# Antibody interface changes against a Sphingomonas MarR family regulator

The target is a MarR family transcriptional regulator from Sphingomonas.

Target sequence (residues cited without a prefix): MYDDRQRRRDFVPAELLTDPAWDILLWVFIETEHGRRVTSLEAAVAAGVTNDIGLRWISALRKAGLVMPWWADDDSDAYVMLSDTGYRGMQRYLQPDA

Starting Fv (heavy chain H:, light chain L:, each numbered sequentially): VH: EVQLVESGGGLIQPGGSLRLSCAASGLDIGRYFMSWVRQAPGKGLEWVSVIDLYGGIYYADSVKGRFTISRDNSKNTLYLQMNSLRAEDTAVYYCARFDLNTSSWGQGTLVTVSS VL: DIQMTQSPSSLSASVGDRVTITCQASQDKELVFNWYQQKPGKAPKLLIYDTYNLQTGVPSRFSGSGSGTDFTFTISSLQPEDIATYYCQQGGSPPETFGQGTRLEIK

Backbone model:
């Protein structure tokens, strides 16, 4: 657990090394690898938090440059996507030394 | 280093067709939103089309029904099929990848639609 | 489609002046709002991403601000190499539209 959290510091600011922020990043990465979109509501569910709390974590991850919104046609809720920084960070963390 | 290289531009008569290609290296085009942006001589940037990593496809109103964006992930290449070309389609066409904190652009390929 | 209305269309200023360019989005969404610089014969270059953030390698005299539908790009002290056309752009909803551009010249 501690070693895993230290490797996350390579690309995630320390103030975002929390279970909900990490769970959001991980879920968005997993779904992206399977070609599926994740809404803000789905990300909050995956992180085990209320919608309001999930949106606050998503906003913080966006300010850290790790996620971004994507508004598809006619949607009332944005998708949450990894930025290149977020995607590459997750890829290196989950598949080190390929 | 990311490189995007457009090709397929040229001179064509109104009503004709052209297919633009954008060969990518240094990134996997299947993992990003890939776009075509054009710029008429002396004019501003105009978004033409985007294909997302989930297969969503979007067009500017000015090209809907005439242009088709596609990609071939095995060749790491983005395409723009342009049909029923008009004089107002004359522009440099850029292939671009947009991300939150980076963008990558090709050098552009000139399409001239003239009698 | 989200329209981006950029102002002014051209601007002339002296070296050392503070330069301000504004852009308005047609819809109030959580957009990713960016500023690009383009010099003649070159592809556009990203300067400011997501309203506030300076791209790596971009001088600190460039800045961005705004919220909702109203966004501002500022050069705190104009330099000769800043002669270019500047574009605002939204990146959070397809198609990712550009403002019409602001041509910046030195007096």
């Amino acid at each position: 657990m501690y070693d895993d959290r230290q490797r996350r510091r390579d690309f995630v600011p320390a103030e975002l090394l929390t279970d909900p922020a990490w769970d959001i990043l991980l879920w968005v990465f997993i779904e992206t690898e399977h070609g599926r979109r994740v809404t803000s509501l789905e990300a909050a569910v995956a992180a085990g938090v209320t919608n309001d709390i999930g949106l606050r974590w998503i906003s913080a991850l966006r300010k850290a440059g790790l996620v971004m919104p994507w508004w598809a046609d006619d949607d009332s809720d944005a998708y949450v996507m990894l930025s290149d920084t977020g995607y590459r960070g997750m890829q290196r963390y989950l598949q080190p030394d390929a | 280093e990311v490189q995007l290289v457009e090709s397929g531009g040229g001179l064509i008569q109104p009503g004709g067709s052209l297919r633009l290609s954008c060969a990518a290296s240094g990134l996997d085009i299947g993992r990003y939103f890939m776009s075509w942006v054009r710029q008429a001589p002396g004019k501003g940037l105009e978004w033409v089309s985007v294909i997302d990593l989930y297969g969503g496809i979007y067009y500017a109103d000015s090209v809907k029904g005439r242009f088709t964006i596609s990609r071939d992930n095995s060749k790491n290449t983005l395409y723009l099929q342009m049909n029923s070309l008009r004089a107002e389609d004359t522009a440099v066409y850029y292939c671009a990848r947009f991300d939150l904190n980076t963008s990558s652009w090709g050098q552009g390929t000139l399409v001239t639609v003239s009698s | 489609d989200i329209q981006m209305t950029q102002s002014p269309s051209s601007l002339s200023a002296s070296v050392g002046d503070r330069v301000t360019i504004t852009c308005q989005a047609s819809q109030d969404k959580e957009l990713v709002f960016n500023w690009y610089q383009q010099k003649p014969g070159k592809a556009p270059k990203l300067l400011i991403y997501d309203t506030y953030n300076l791209q790596t390698g971009v001088p600190s005299r460039f800045s961005g601000s705004g919220s909702g539908t109203d966004f501002t790009f500022t050069i705190s002290s104009l330099q000769p190499e800043d002669i270019a056309t500047y574009y605002c752009q939204q990146g959070g909803s397809p198609p990712e539209t550009f403002g019409q551009g602001t041509r910046l010249e030195i007096k």

All structures and effects on binding described here were computed, and none was measured.

## CDR-H2 and the G35–R37 loop

H:L53I + H:Y54R + H:Y58F ranked far lower than the starting design, which remained the template. H:Y54 had rested against G35, R36 and R37, while H:L53 and H:Y58 only grazed the target. The variant could not be placed reliably, so its contacts were unknown. Repulsion between the new arginine and R36 and R37 was a plausible cause.

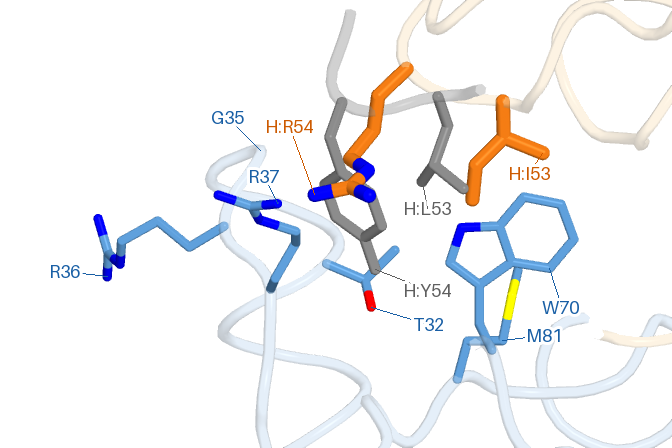
H:Y54R and H:L53I near T32, G35, R36 and R37, with old side chains in gray, new ones in orange and target residues in blue. Throughout, dashed lines are the polar contacts of just the one model drawn; the text goes by what most predictions agree on, which may be fewer bonds.

## The M68–W70 strand and the loop after it

H:D99E + L:E30I + L:G92L left predicted affinity about unchanged, and the template stood. H:E99 moved onto M68, giving up a hydrogen bond to the D84 backbone but also escaping that residue's like charge. L:I30 lost the glutamate's salt bridge to R62. L:L92 added nonpolar contact with M68 and W70 while keeping the backbone hydrogen bond to W71. Gains and losses may have cancelled.

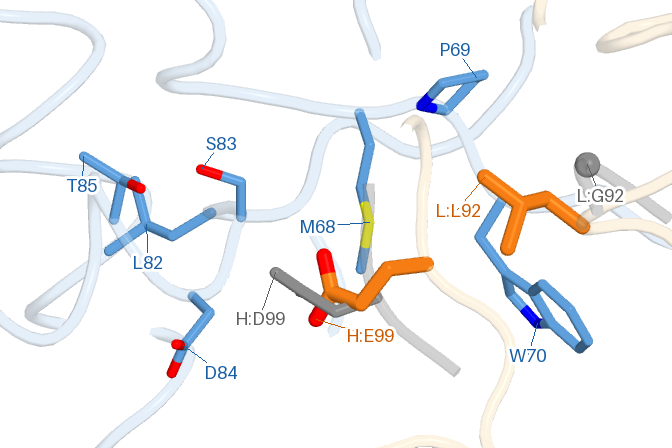
H:D99E and L:G92L with M68, W70, S83 and D84.

H:Y58E + L:P94S also ranked level with the template and was not kept. The glutamate replaced a loosely touching ring and put negative charge beside D73. L:S94 stayed against W70, as the proline had, and gained a backbone hydrogen bond to W71, while neighboring L:S93 lost its bond to that residue.

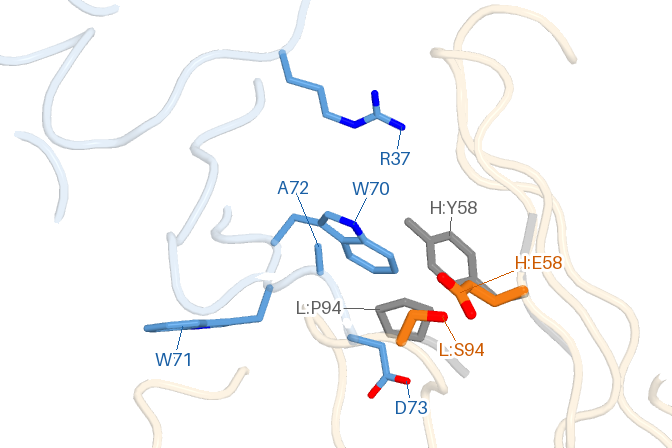
L:P94S and H:Y58E with W70, W71, A72 and D73.

With L:V32I + L:G91F, predicted affinity rose, and this became the template. L:I32 sat on P69 just as the valine had. The more visible difference was at L:91, where a glycine that hardly reached W70 gave way to a ring lying against both M68 and W70. H:D52 also gained a hydrogen bond to W70, although the L:E30 salt bridge to R62 disappeared. Better coverage of the hydrophobic strand probably helped, but neither change was tested alone.

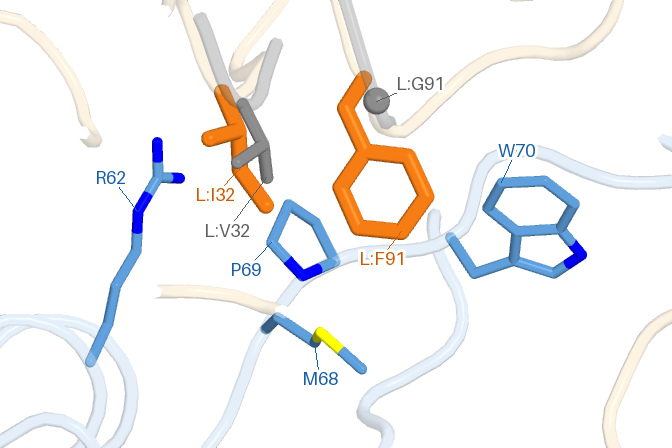
L:V32I and L:G91F with R62, M68, P69 and W70.

The calculation disfavored H:Y58R + L:I32L + L:F91Y, so it was dropped. H:R58 formed a salt bridge to D73, and L:L32 reached M68 as well as P69. However, the ring at H:58 no longer covered W70 and A72, L:Y91 retained M68 but not W70, and H:D52 lost its hydrogen bond to W70. The new charge pair apparently did not make up for the looser fit around this tryptophan.

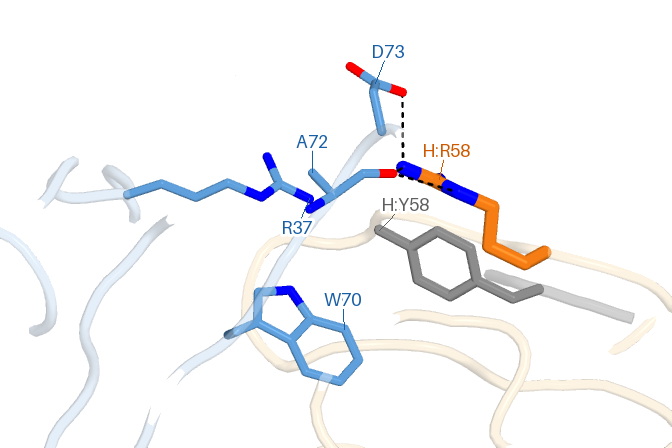
H:Y58R with R37, W70, A72 and D73.

H:G56D + L:P94S made no real difference to the ranking and was set aside. The aspartate formed a salt bridge with R37, which the glycine had only brushed. L:S94 kept the proline's contact with W70 but not A72, and H:D52 came away from W70. Once more, an added salt bridge came with lost packing.

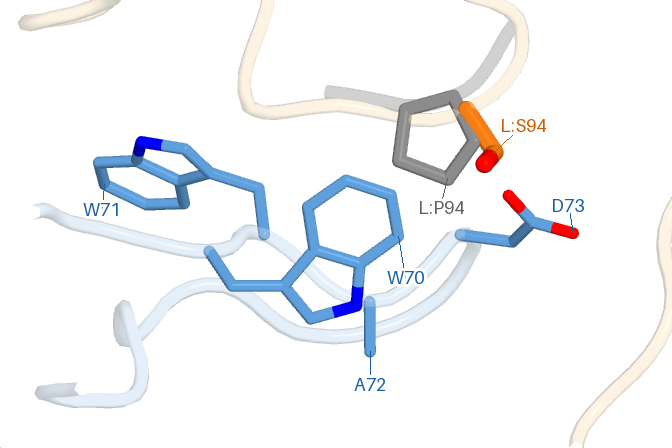
L:P94S with W70, W71, A72 and D73.

## CDR-H2 and CDR-L1

Predicted affinity fell with H:Y54Q + L:K29E + L:E30V, leaving the template in place. H:Y54 had hydrogen-bonded to T32 and spread across G35, R36, R37 and M81, whereas glutamine touched only R37. Reversing the charge at L:29 removed a salt bridge to D75 and contact with W71. L:E30 had been only loosely engaged, so the other two changes were the likelier causes.

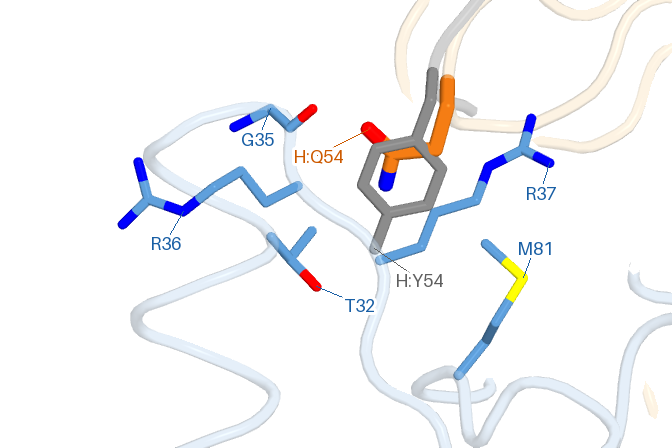
H:Y54Q with T32, G35, R36, R37 and M81.

## CDR-H1, M81 and the D84–R88 helix

H:Y32W + H:F33V + H:V50P was neither favored nor disfavored, and was not carried forward. Tryptophan traded the tyrosine's hydrogen bonds to D84 and R88 for broader packing over S83, D84 and Y87. The smaller H:V33 kept W70 but let go of M68 and M81, and H:P50 lost the valine's contact with W70. The contacts did not clearly explain why these losses were tolerated.

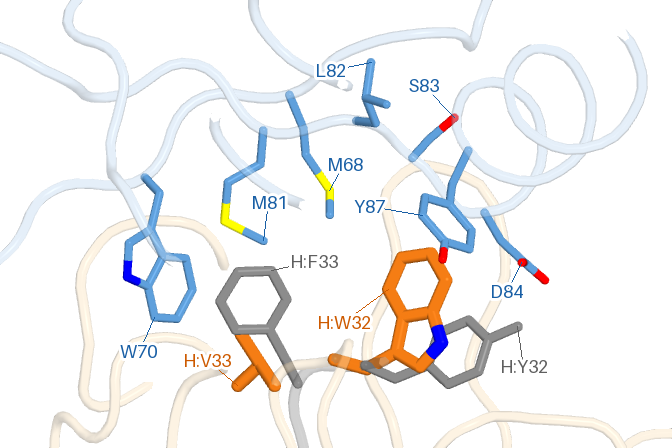
H:Y32W and H:F33V with W70, M81, D84 and Y87.

H:R31N + H:Y32H + H:F33W was predicted to diminish binding, and the template was retained. H:H32 and H:W33 reproduced the contacts of the residues they replaced. H:N31 still lay against Y87 but lacked the arginine's hydrogen bond to it and its salt bridge to E33. Elsewhere, L:K29 parted from D75 and H:D52 lost its hydrogen bond to W70. These polar losses could explain the drop, though the bulkier H:W33 may have contributed.

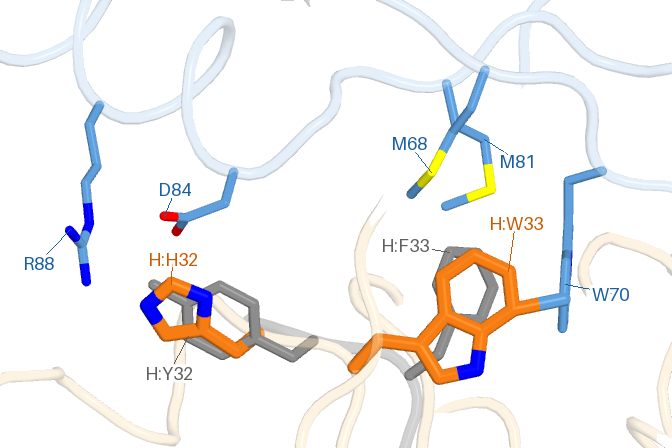
H:F33W and H:Y32H with M68, W70, M81, D84 and R88.

For H:F33Y + L:G92A, predicted affinity held steady, so the template did too. H:Y33 touched only W70, where phenylalanine had also met M68 and M81. L:A92 added contact with P69 and preserved the backbone bond to W71. L:E30 regained its salt bridge to R62 while H:R31 lost its own to E33, suggesting an even trade.

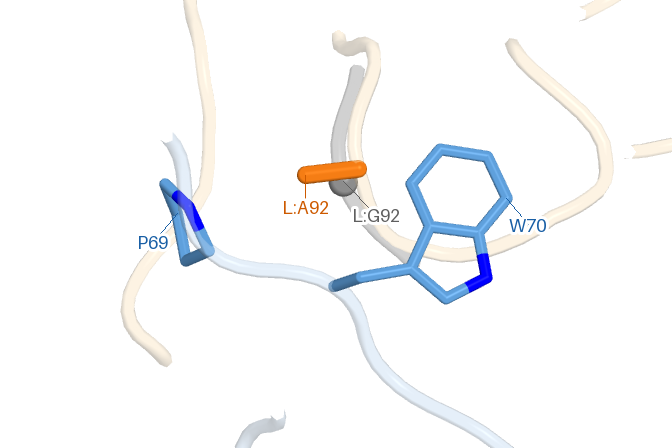
L:G92A with P69 and W70.

## The CDR3 loops, D73 and D84

H:F33P + H:T102N + L:P94K was predicted to boost binding and became the new template. H:T102 had made no lasting contact, but asparagine hydrogen-bonded to D84 and T85, a good use of an amide near the start of a helix. H:R97 also closed in on D84. L:K94 left the proline's place against W70 and A72, lay along W71 and formed a salt bridge with D73. The compact H:P33 gave up M68 but kept W70 and M81. The new polar contacts offered a reasonable explanation, although credit could not be divided among the changes.

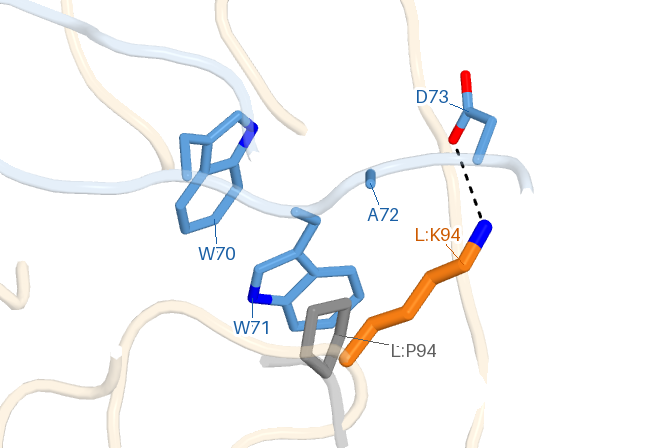
L:P94K with W70, W71, A72 and D73.

## CDR-H2 and the surrounding loops

Predicted affinity was lower for H:L53R + H:Y54F + L:G92Y, which was discarded. Locally, the contacts looked attractive. H:R53 turned a marginal position into a salt bridge with E33, and L:Y92 added packing on P69, A72 and A78. H:F54 stayed on R36 and R37, exchanging W70 for T32 and G35. But H:R97 lost its salt bridge to D84, and H:N102 its hydrogen bond there. Changes in other loops may thus have loosened CDR-H3's hold on the helix.

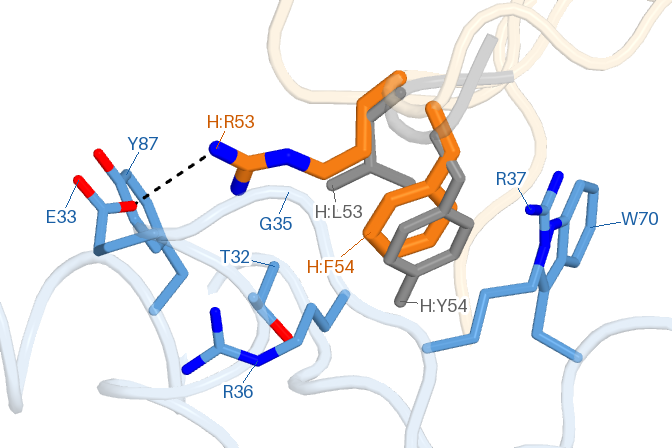
H:Y54F and H:L53R with T32, E33, R36, R37 and W70.

H:L27V + H:Y54L + L:E30V ranked lower and was not adopted. H:V27 lost a faint contact with R88. H:L54 still covered R36 and R37 and reached G35, but no longer met W70. L:V30 could not maintain the salt bridge to R62 that glutamate made in this template. Since L:E30I had been tolerated in an earlier combination, losing the tyrosine was a credible contributor, though its effect was not isolated.

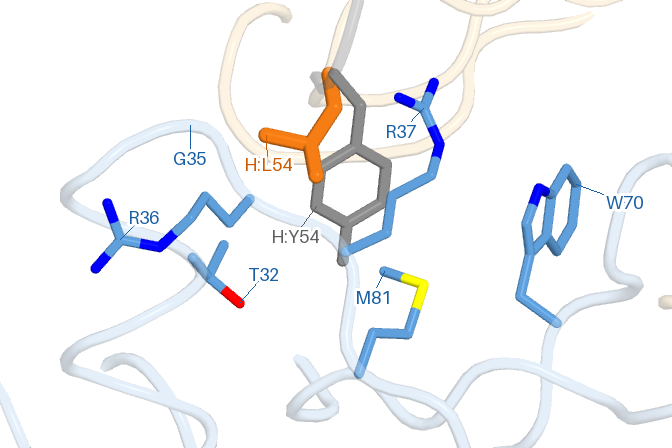
H:Y54L with G35, R36, R37 and W70.

H:Y58F + L:G92Y came out about even with the template, which stayed. H:F58 lost the tyrosine's contact with W71, while L:Y92 leaned on W71 in place of the glycine's backbone bond. H:N102 slipped off D84, but H:D99 also moved away from that like charge. L:G92Y therefore did not always bring a net penalty.

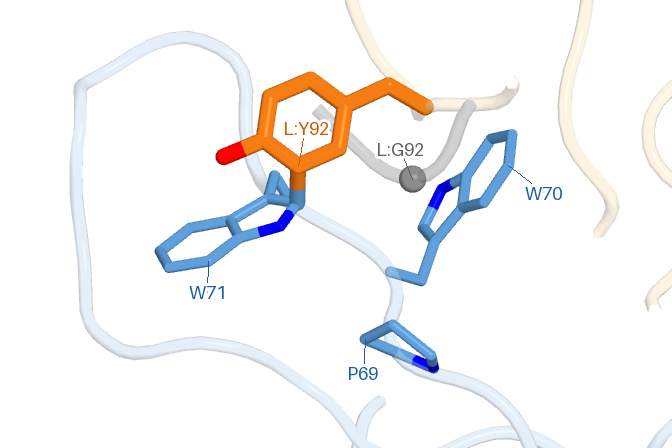
L:G92Y with P69, W70 and W71.

H:Y54R + H:L100W + L:S93E was strongly disfavored by the calculation and was rejected. In the template, H:Y54 covered R36, R37 and W70, H:L100 nestled among R62, G65, M68 and S83, and L:S93 made a backbone hydrogen bond to W71. No trustworthy binding geometry emerged for the variant. Tryptophan may have been too large for the leucine's site, but both variants containing H:Y54R failed in this way, again pointing to charge repulsion.

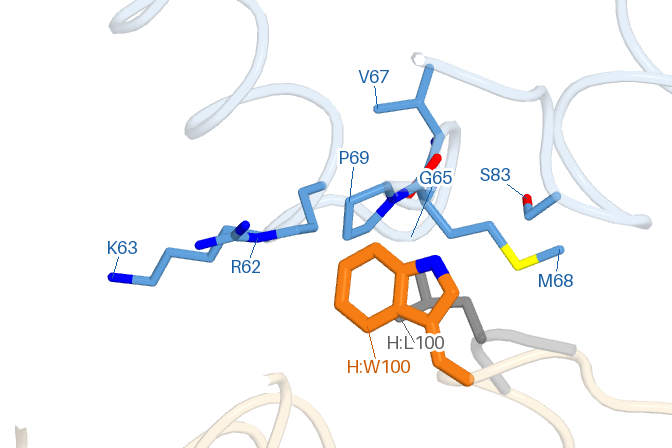
H:L100W with R62, G65, M68 and S83.

## The whole interface

The best design carried H:F33P + H:T102N + L:V32I + L:G91F + L:P94K. It ranked far higher than the starting Fv, and its interface was predicted with confidence.

Its sequence: VH: EVQLVESGGGLIQPGGSLRLSCAASGLDIGRYPMSWVRQAPGKGLEWVSVIDLYGGIYYADSVKGRFTISRDNSKNTLYLQMNSLRAEDTAVYYCARFDLNNSSWGQGTLVTVSS VL: DIQMTQSPSSLSASVGDRVTITCQASQDKELIFNWYQQKPGKAPKLLIYDTYNLQTGVPSRFSGSGSGTDFTFTISSLQPEDIATYYCQQFGSKPETFGQGTRLEIK

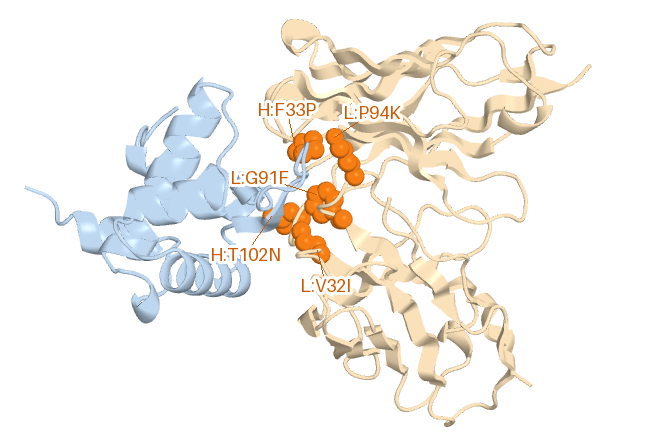
The final complex, with the target in pale blue, the binder in pale orange and side chains that differ from the start as orange spheres.

Because changes always came in groups, the preferences at single positions remain inferences. At the center, the predictions favor nonpolar coverage of M68, P69, W70 and M81, supplied by L:F91, L:I32, H:L100 and H:P33. H:33 did not need an aromatic ring. L:G92 and L:S93 held W71 through their backbones, and larger side chains at L:92 brought no net gain.

Around that center, the predictions favor complementary polar groups. D84 was met by H:Y32, H:R97 and the amide of H:N102, D73 by a lysine at L:94, and E33 and Y87 by H:R31. The basic R37 paired with the acidic H:D52, and R62 with L:D50 and, less consistently, L:E30.

The predictions also favor keeping tyrosine at H:54 against R36 and R37, since every variant that replaced it ranked lower, and those with arginine far lower. They argue for avoiding positive charge there, and for distrusting any new salt bridge that comes at the expense of contacts with W70 or D84.